Q: The target is a bAvd-like domain-containing protein from Eubacterium.

Target sequence: MTESRTLQKIKDMIAYANKALLHFPKIERGGMVQEIKQSMYHLLRLCIQCDQKFYKKNTLQEMSTEKEYIQSLIGIAANRDHKYLDMKKYEIWSNYLVEIGKLIGARMRAESKKS

Starting nanobody: QVQLVESGGGLVQAGGSLRLSCAVSGRIDSIYTVGWFRQAPGKEREFVAGISWKGGSTYVADSAKGRFTISRDNAKNSVYLQMDSLKPEDTALYYCAAEFMSRSKITTDEEFYLYWGQGTQVTVSS

This is the structural model for those sequences.
């Protein structure tokens, strides 16, 4: 049973994120930390569903939206007023999301070739 | 997931040699770089040497240049740190770590290394 490259990269992002989220204030544990974790776990679940389906278009679109949502949340966490993420951590996390986005895009292009 | 397990640490006299091994298992085809770091008591963890997984290029920190050599054995999925001409200041806990982000150069910044081993102790007596 071979995991897709997309699934592997999502798991790697989550592993990184768990380290970065430790630096968030305790007050955010039930707030922004929970929201980011739930979104990442949802992306993971969507990817598992996608890997099990023949027709993947709708699930790939949901994955793309969820990835952009996670990108937006970490942008909020890194902004000048919150500073829950420093710029290095934001860059590292964003690089994982960029790689995931590239993998989703490649799969969307492959899916569009199915008649 | 990737697991890294270090071995080969021990006590050695100054001027001696030691070879550390890092056994890599799991999703190894996703690795871009394996690096060795060390942490002496009371000091920050520092980069020692790294090797690119695909290309086999290496980079050794200035403090270890000429004395340490990093290599890999693809058949055993292992990375080795050959440490020669050891000095007491090389005493540290040595970790191997893996980076999963594509890069043009081996990074010396530990924050880019995602998965870490438990470490192996190297003690160099004078």
């Amino acid at each position: 049973m071979t995991e897709s490259r997309t699934l592997q990269k999502i798991k790697d992002m989550i592993a990184y994120a768990n380290k970065a989220l430790l630096h968030f204030p305790k007050i955010e544990r039930g707030g922004m930390v929970q929201e980011i974790k739930q979104s990442m776990y949802h992306l993971l679940r969507l990817c598992i569903q996608c890997d099990q389906k023949f027709y993947k278009k709708n699930t790939l679109q949901e994955m793309s939206t969820e990835k952009e949502y996670i990108q937006s949340l970490i942008g909020i966490a890194a902004n000048r007023d919150h500073k829950y993420l420093d710029m290095k951590k934001y860059e590292i996390w964003s690089n994982y999301l960029v790689e995931i986005g590239k993998l989703i895009g490649a799969r969307m292009r492959a899916e569009s070739k199915k008649s | 997931q990737v697991q890294l397990v270090e071995s080969g640490g021990g006590l050695v006299q100054a001027g001696g040699s030691l070879r550390l091994s890092c056994a890599v298992s799991g999703r190894i085809d996703s690795i871009y770089t394996v690096g060795w770091f060390r942490q002496a008591p009371g000091k920050e963890r520092e980069f020692v040497a790294g090797i690119s997984w695909k290309g086999g290029s290496t980079y050794v920190a200035d403090s270890a240049k000429g004395r340490f050599t990093i290599s890999r054995d693809n058949a055993k999925n292992s990375v080795y740190l050959q440490m020669d001409s050891l000095k007491p200041e090389d005493t540290a806990l040595y970790y191997c770590a893996a980076e999963f982000m594509s890069r043009s150069k081996i990074t010396t910044d530990e924050e880019f290394y995602l998965y870490w081993g438990q470490g192996t102790q190297v003690t160099v007596s004078s």

A: Every structure and change in binding described here is predicted, not measured.

Q: With each chain numbered sequentially, the first round is F112W in the binder's CDR3, where Phe112 rests against target Ile92. What happens?

A: It outperforms the start in silico and becomes the incumbent. Trp112 keeps Ile92 and also reaches target Glu91 and Asn95. The larger ring probably covers more of this helix, outweighing a lost salt bridge between binder Glu111 and target Lys88.

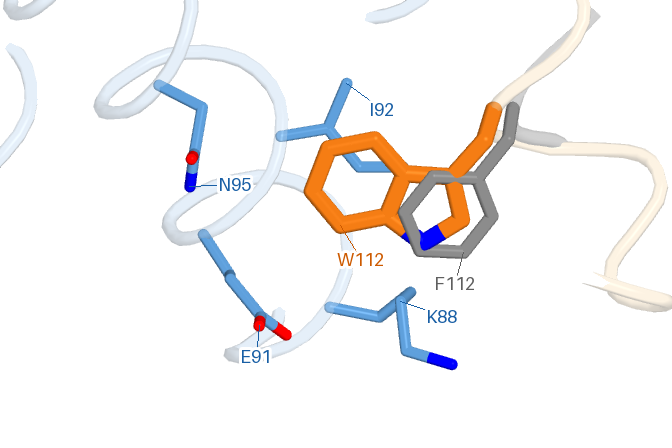
F112W beside target Lys88, Glu91, Ile92 and Asn95, with the old side chain gray, the new one orange and target residues blue. The close-ups each come from a single predicted structure, whose polar contacts are dashed; the description keeps to bonds found in a majority of the models.

Q: Binder Leu114 lies against target Asp12, Ala15 and Tyr16, with a backbone hydrogen bond to Lys19. How does L114I fare?

A: It ranks far lower, so leucine stays. Ile114 keeps the other contacts but loses Ala15, which binder Tyr115 now touches. Branching nearer the backbone may fit this surface poorly.

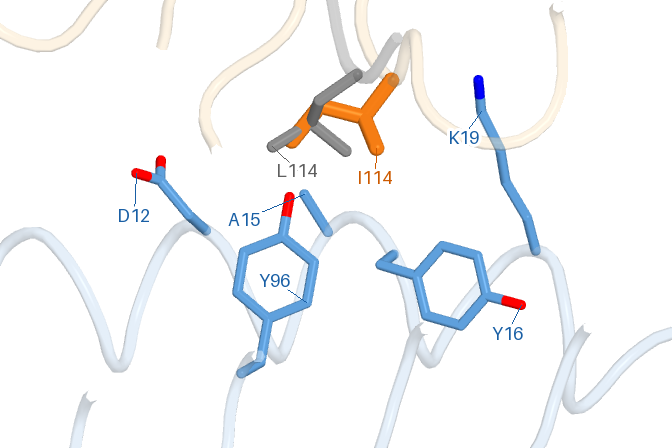
L114I with target Asp12, Ala15, Tyr16 and Lys19.

Q: What about W112K, replacing the ring that covers target Glu91, Ile92 and Asn95?

A: It is expected to reduce affinity, and tryptophan is retained. Lys112 touches only Ile92 and forms no salt bridge with Glu91. Binder Asp109 gains contact with target Lys88, but that apparently cannot replace a broad ring.

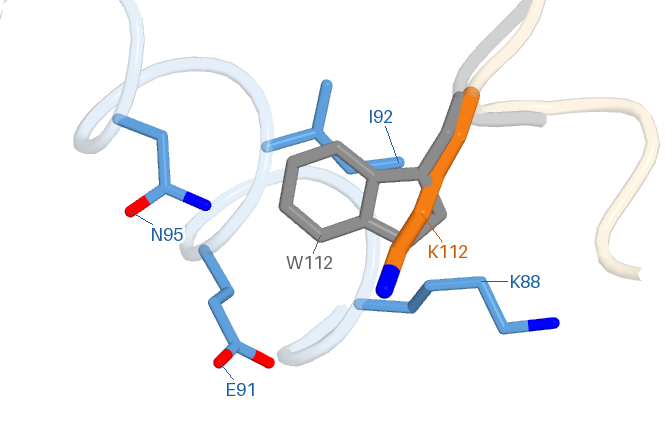
W112K near target Lys88, Glu91, Ile92 and Asn95.

Q: Binder Glu111 forms a salt bridge with target Lys89. What does E111Q do?

A: It underperforms badly in silico and is dropped. The variant has no reliably predicted binding position, so its contacts are unknown. Glutamine is similar in size but uncharged, which suggests that the negative charge matters beside the target's lysines.

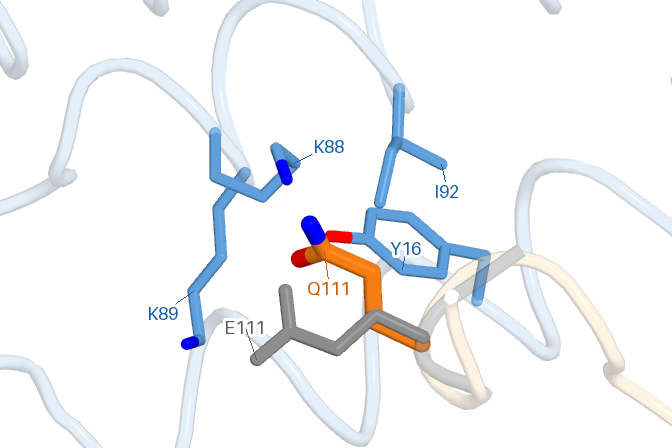
E111Q laid onto the incumbent's pose, with target Lys88, Lys89 and Ile92.

Q: And L114F, at the leucine that meets target Asp12, Ala15, Tyr16 and Lys19?

A: It ranks far worse, leaving the incumbent in place. No trustworthy arrangement of the complex emerges. Taken with isoleucine, this suggests that the site needs leucine's shape, and that being hydrophobic is not enough.

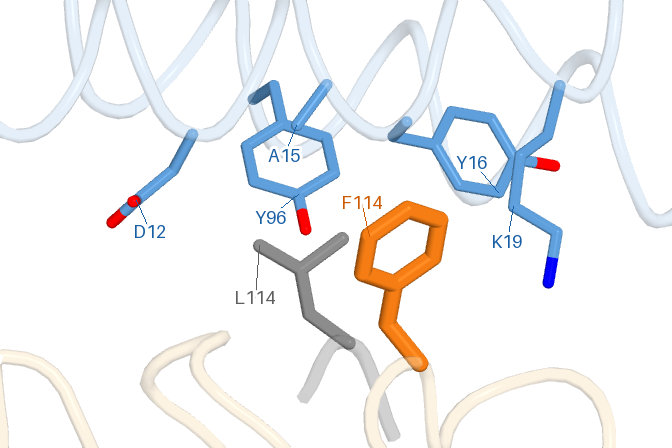
L114F with target Asp12, Ala15, Tyr16 and Lys19.

Q: In the binder's CDR1, Ser30 hydrogen-bonds to target Gln8. How does S30Q compare?

A: It is predicted to be neutral and is not kept. Gln30 preserves the bond and also leans against Gln8. The added contact may be offset by the cost of ordering a longer side chain.

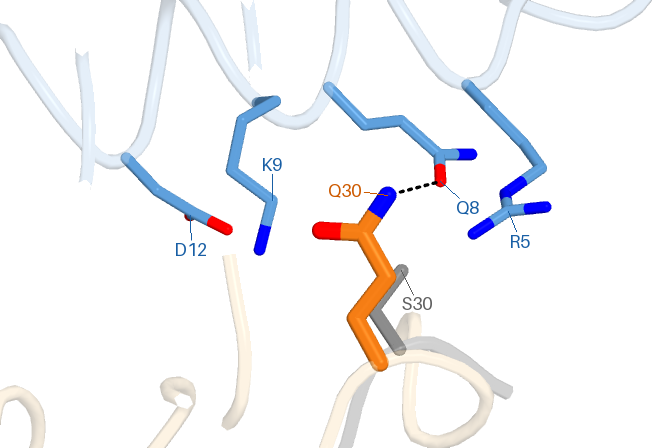
S30Q near target Arg5, Gln8, Lys9 and Asp12.

Q: Back in CDR3, binder Tyr113 only grazes target Lys19. What comes of Y113F?

A: It ranks level with the incumbent, so tyrosine remains. Phe113 is just as marginal a neighbour of Lys19, implying that the hydroxyl contributes little to the interface.

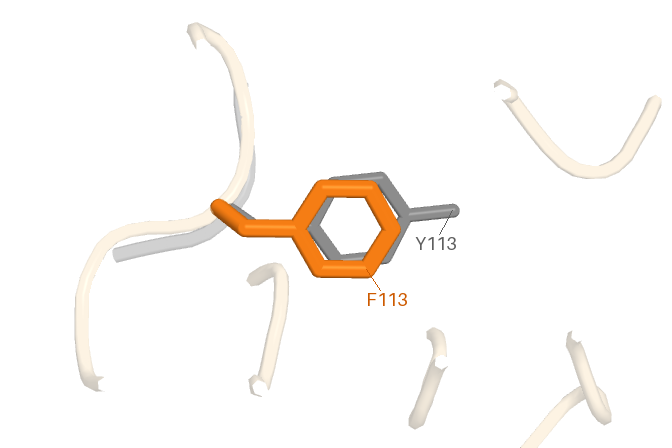
Y113F, with no target residue close enough to draw.

Q: Binder Met101, also in CDR3, sits against target Asn95, Tyr96 and Glu99. What does the M101L round show?

A: The edit is expected to enhance affinity and joins Trp112 in the incumbent. Leu101 touches the same three residues, while binder Ser102 gains a backbone hydrogen bond to target Glu99. Being less flexible than methionine, leucine may settle the loop against the helix.

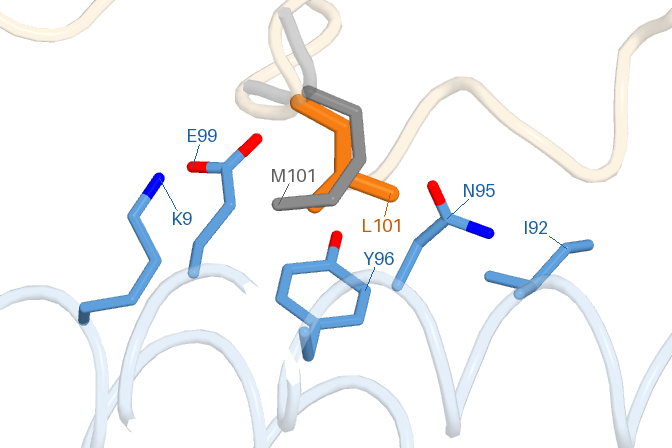
M101L with target Ile92, Asn95, Tyr96 and Glu99.

Q: Next door, binder Phe100 contacts target Asp12 and makes a backbone hydrogen bond to Lys9. What about F100P?

A: It is predicted to be strongly deleterious and is discarded. The binder can no longer be placed with confidence. Proline removes the aromatic ring and the backbone NH and restricts the loop's shape, and any of these could be responsible.

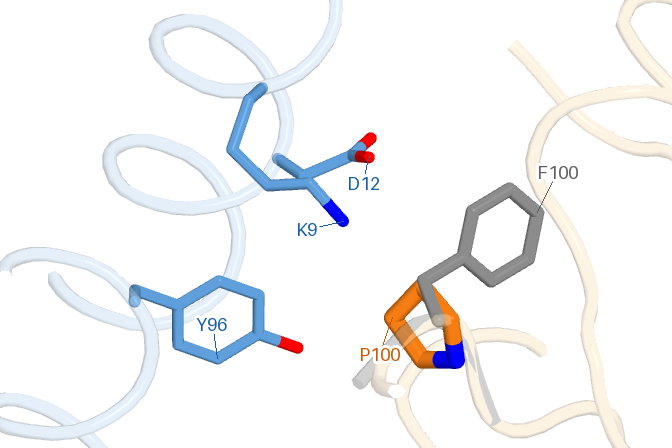
F100P laid onto the incumbent's pose, with target Lys9, Asp12 and Tyr96.

Q: Binder Ser102 has that backbone bond to target Glu99. How does S102R rank?

A: About the same, so serine stays. Arg102 keeps the bond without adding a salt bridge. A contact made through the backbone plausibly depends little on the side chain.

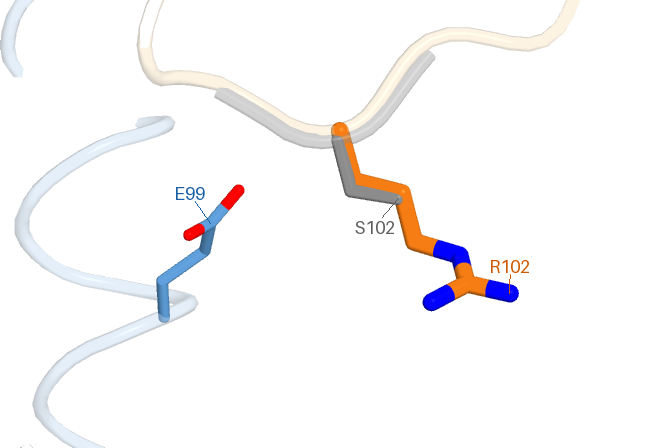
S102R beside target Glu99.

Q: The binder's own Glu99, in CDR3, has no lasting contact with the target. What is the effect of E99I?

A: It ranks higher and is carried forward. Ile99 makes no consistent target contact either, so the contacts do not explain the gain. An effect on the loop's conformation is possible, but that is conjecture.

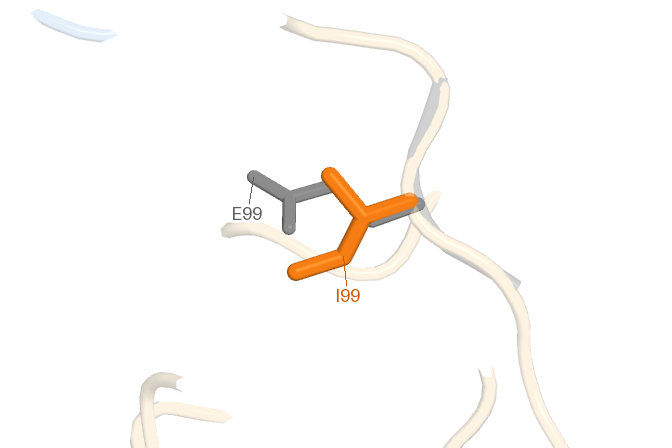
Binder edit E99I, with no target residue near enough to show.

Q: Binder Leu101 spans target Asn95, Tyr96 and Glu99. What happens with L101V?

A: It underperforms the incumbent in silico and is set aside. Val101 retains Asn95 and Tyr96 but loses target Glu99, although binder Tyr32 gains a hydrogen bond to that residue. Valine seems too short to span the patch.

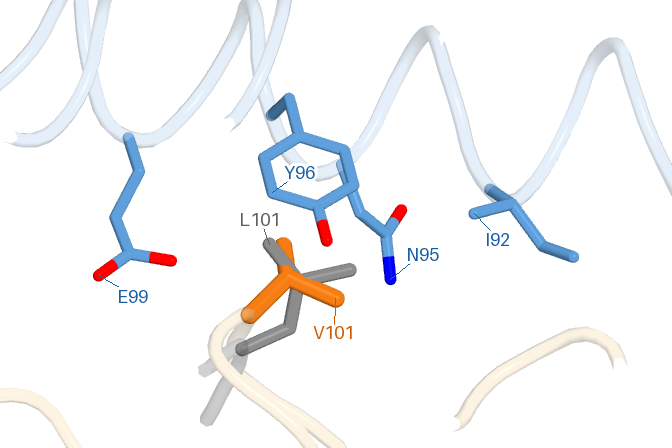
L101V with target Ile92, Asn95, Tyr96 and Glu99.

Q: And L101Y, putting a ring where leucine meets those three target residues?

A: It ranks far lower, and leucine stays. Tyr101 touches Asn95 and Tyr96 but not target Glu99. Binder Ser102 loses its bond to that glutamate, and binder Trp112 and Tyr115 lose target Asn95 and Ala15 respectively, though binder Glu111 regains its salt bridge with target Lys88. The bulky ring probably displaces the loop.

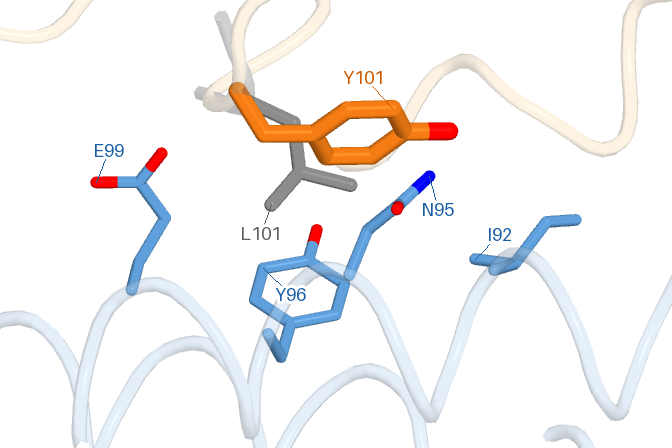
L101Y near target Ile92, Asn95, Tyr96 and Glu99.

Q: L101N swaps the same leucine, against target Asn95, Tyr96 and Glu99, for a polar residue of similar size. What is the result?

A: Affinity is expected to fall sharply, so the incumbent stands. Asn101 contacts Asn95 and Tyr96 and hydrogen-bonds to the backbone of target Ile92, but misses Glu99. That bond may not repay the cost of taking an amide out of water.

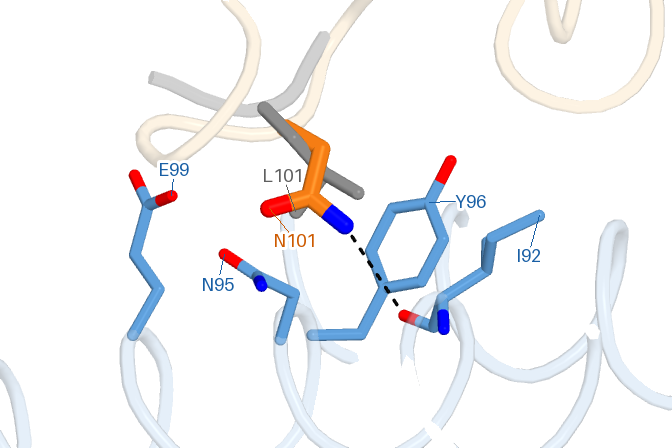
L101N beside target Ile92, Asn95, Tyr96 and Glu99.

Q: How about L101G, which removes leucine's side chain from that same patch?

A: It ranks far worse and is not adopted. Gly101 only brushes target Asn95 and Glu99. Binder Ser102 gains a hydrogen bond to that glutamate, while binder Tyr115 loses target Ala15. Lost packing and a looser backbone are likely causes, consistent with a preference here for a medium-sized nonpolar side chain.

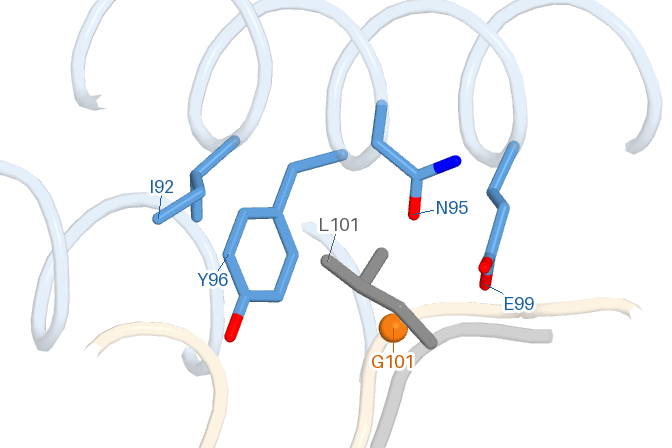
L101G with target Ile92, Asn95, Tyr96 and Glu99.

Q: Which design is best overall?

A: The one carrying F112W, M101L and E99I. It ranks far higher than the start, and its interface is predicted with confidence.

Its sequence: QVQLVESGGGLVQAGGSLRLSCAVSGRIDSIYTVGWFRQAPGKEREFVAGISWKGGSTYVADSAKGRFTISRDNAKNSVYLQMDSLKPEDTALYYCAAIFLSRSKITTDEEWYLYWGQGTQVTVSS

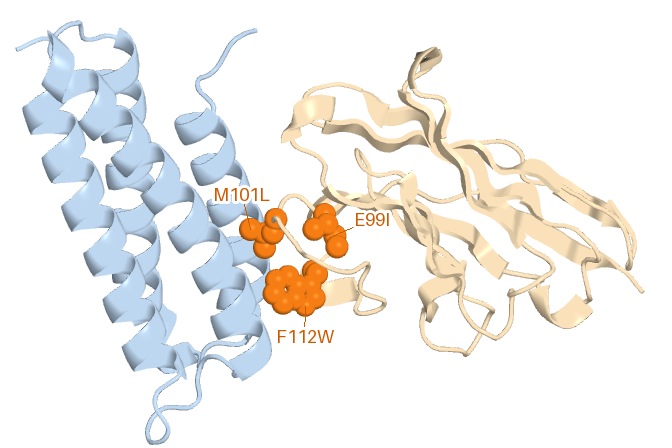
The final complex, with the target pale blue, the binder pale orange and the side chains from E99I, M101L and F112W as orange spheres.

Q: What does this target want from a binder?

A: The predictions favor a CDR3 fitted closely to the target's helices. That means leucine at binder position 101 against target Asn95, Tyr96 and Glu99, a broad tryptophan at 112 over Glu91, Ile92 and Asn95, and leucine at 114 against Asp12, Ala15, Tyr16 and Tyr96. They also favor a negative charge at 111 for target Lys89, and keeping binder Phe100, whose backbone bonds to target Lys9. Isoleucine is preferred to glutamate at binder position 99, for reasons that remain unclear.

Around this core, binder Arg27 and Tyr115 engage target Asp12, and binder Asp109 pairs with target Lys88, though no edit tests them. Binder positions 30, 102 and 113 each tolerate the one substitution tried. The predictions argue against proline at 100, neutralizing 111, lysine at 112, isoleucine or phenylalanine at 114, and a smaller, much bulkier or polar side chain at 101.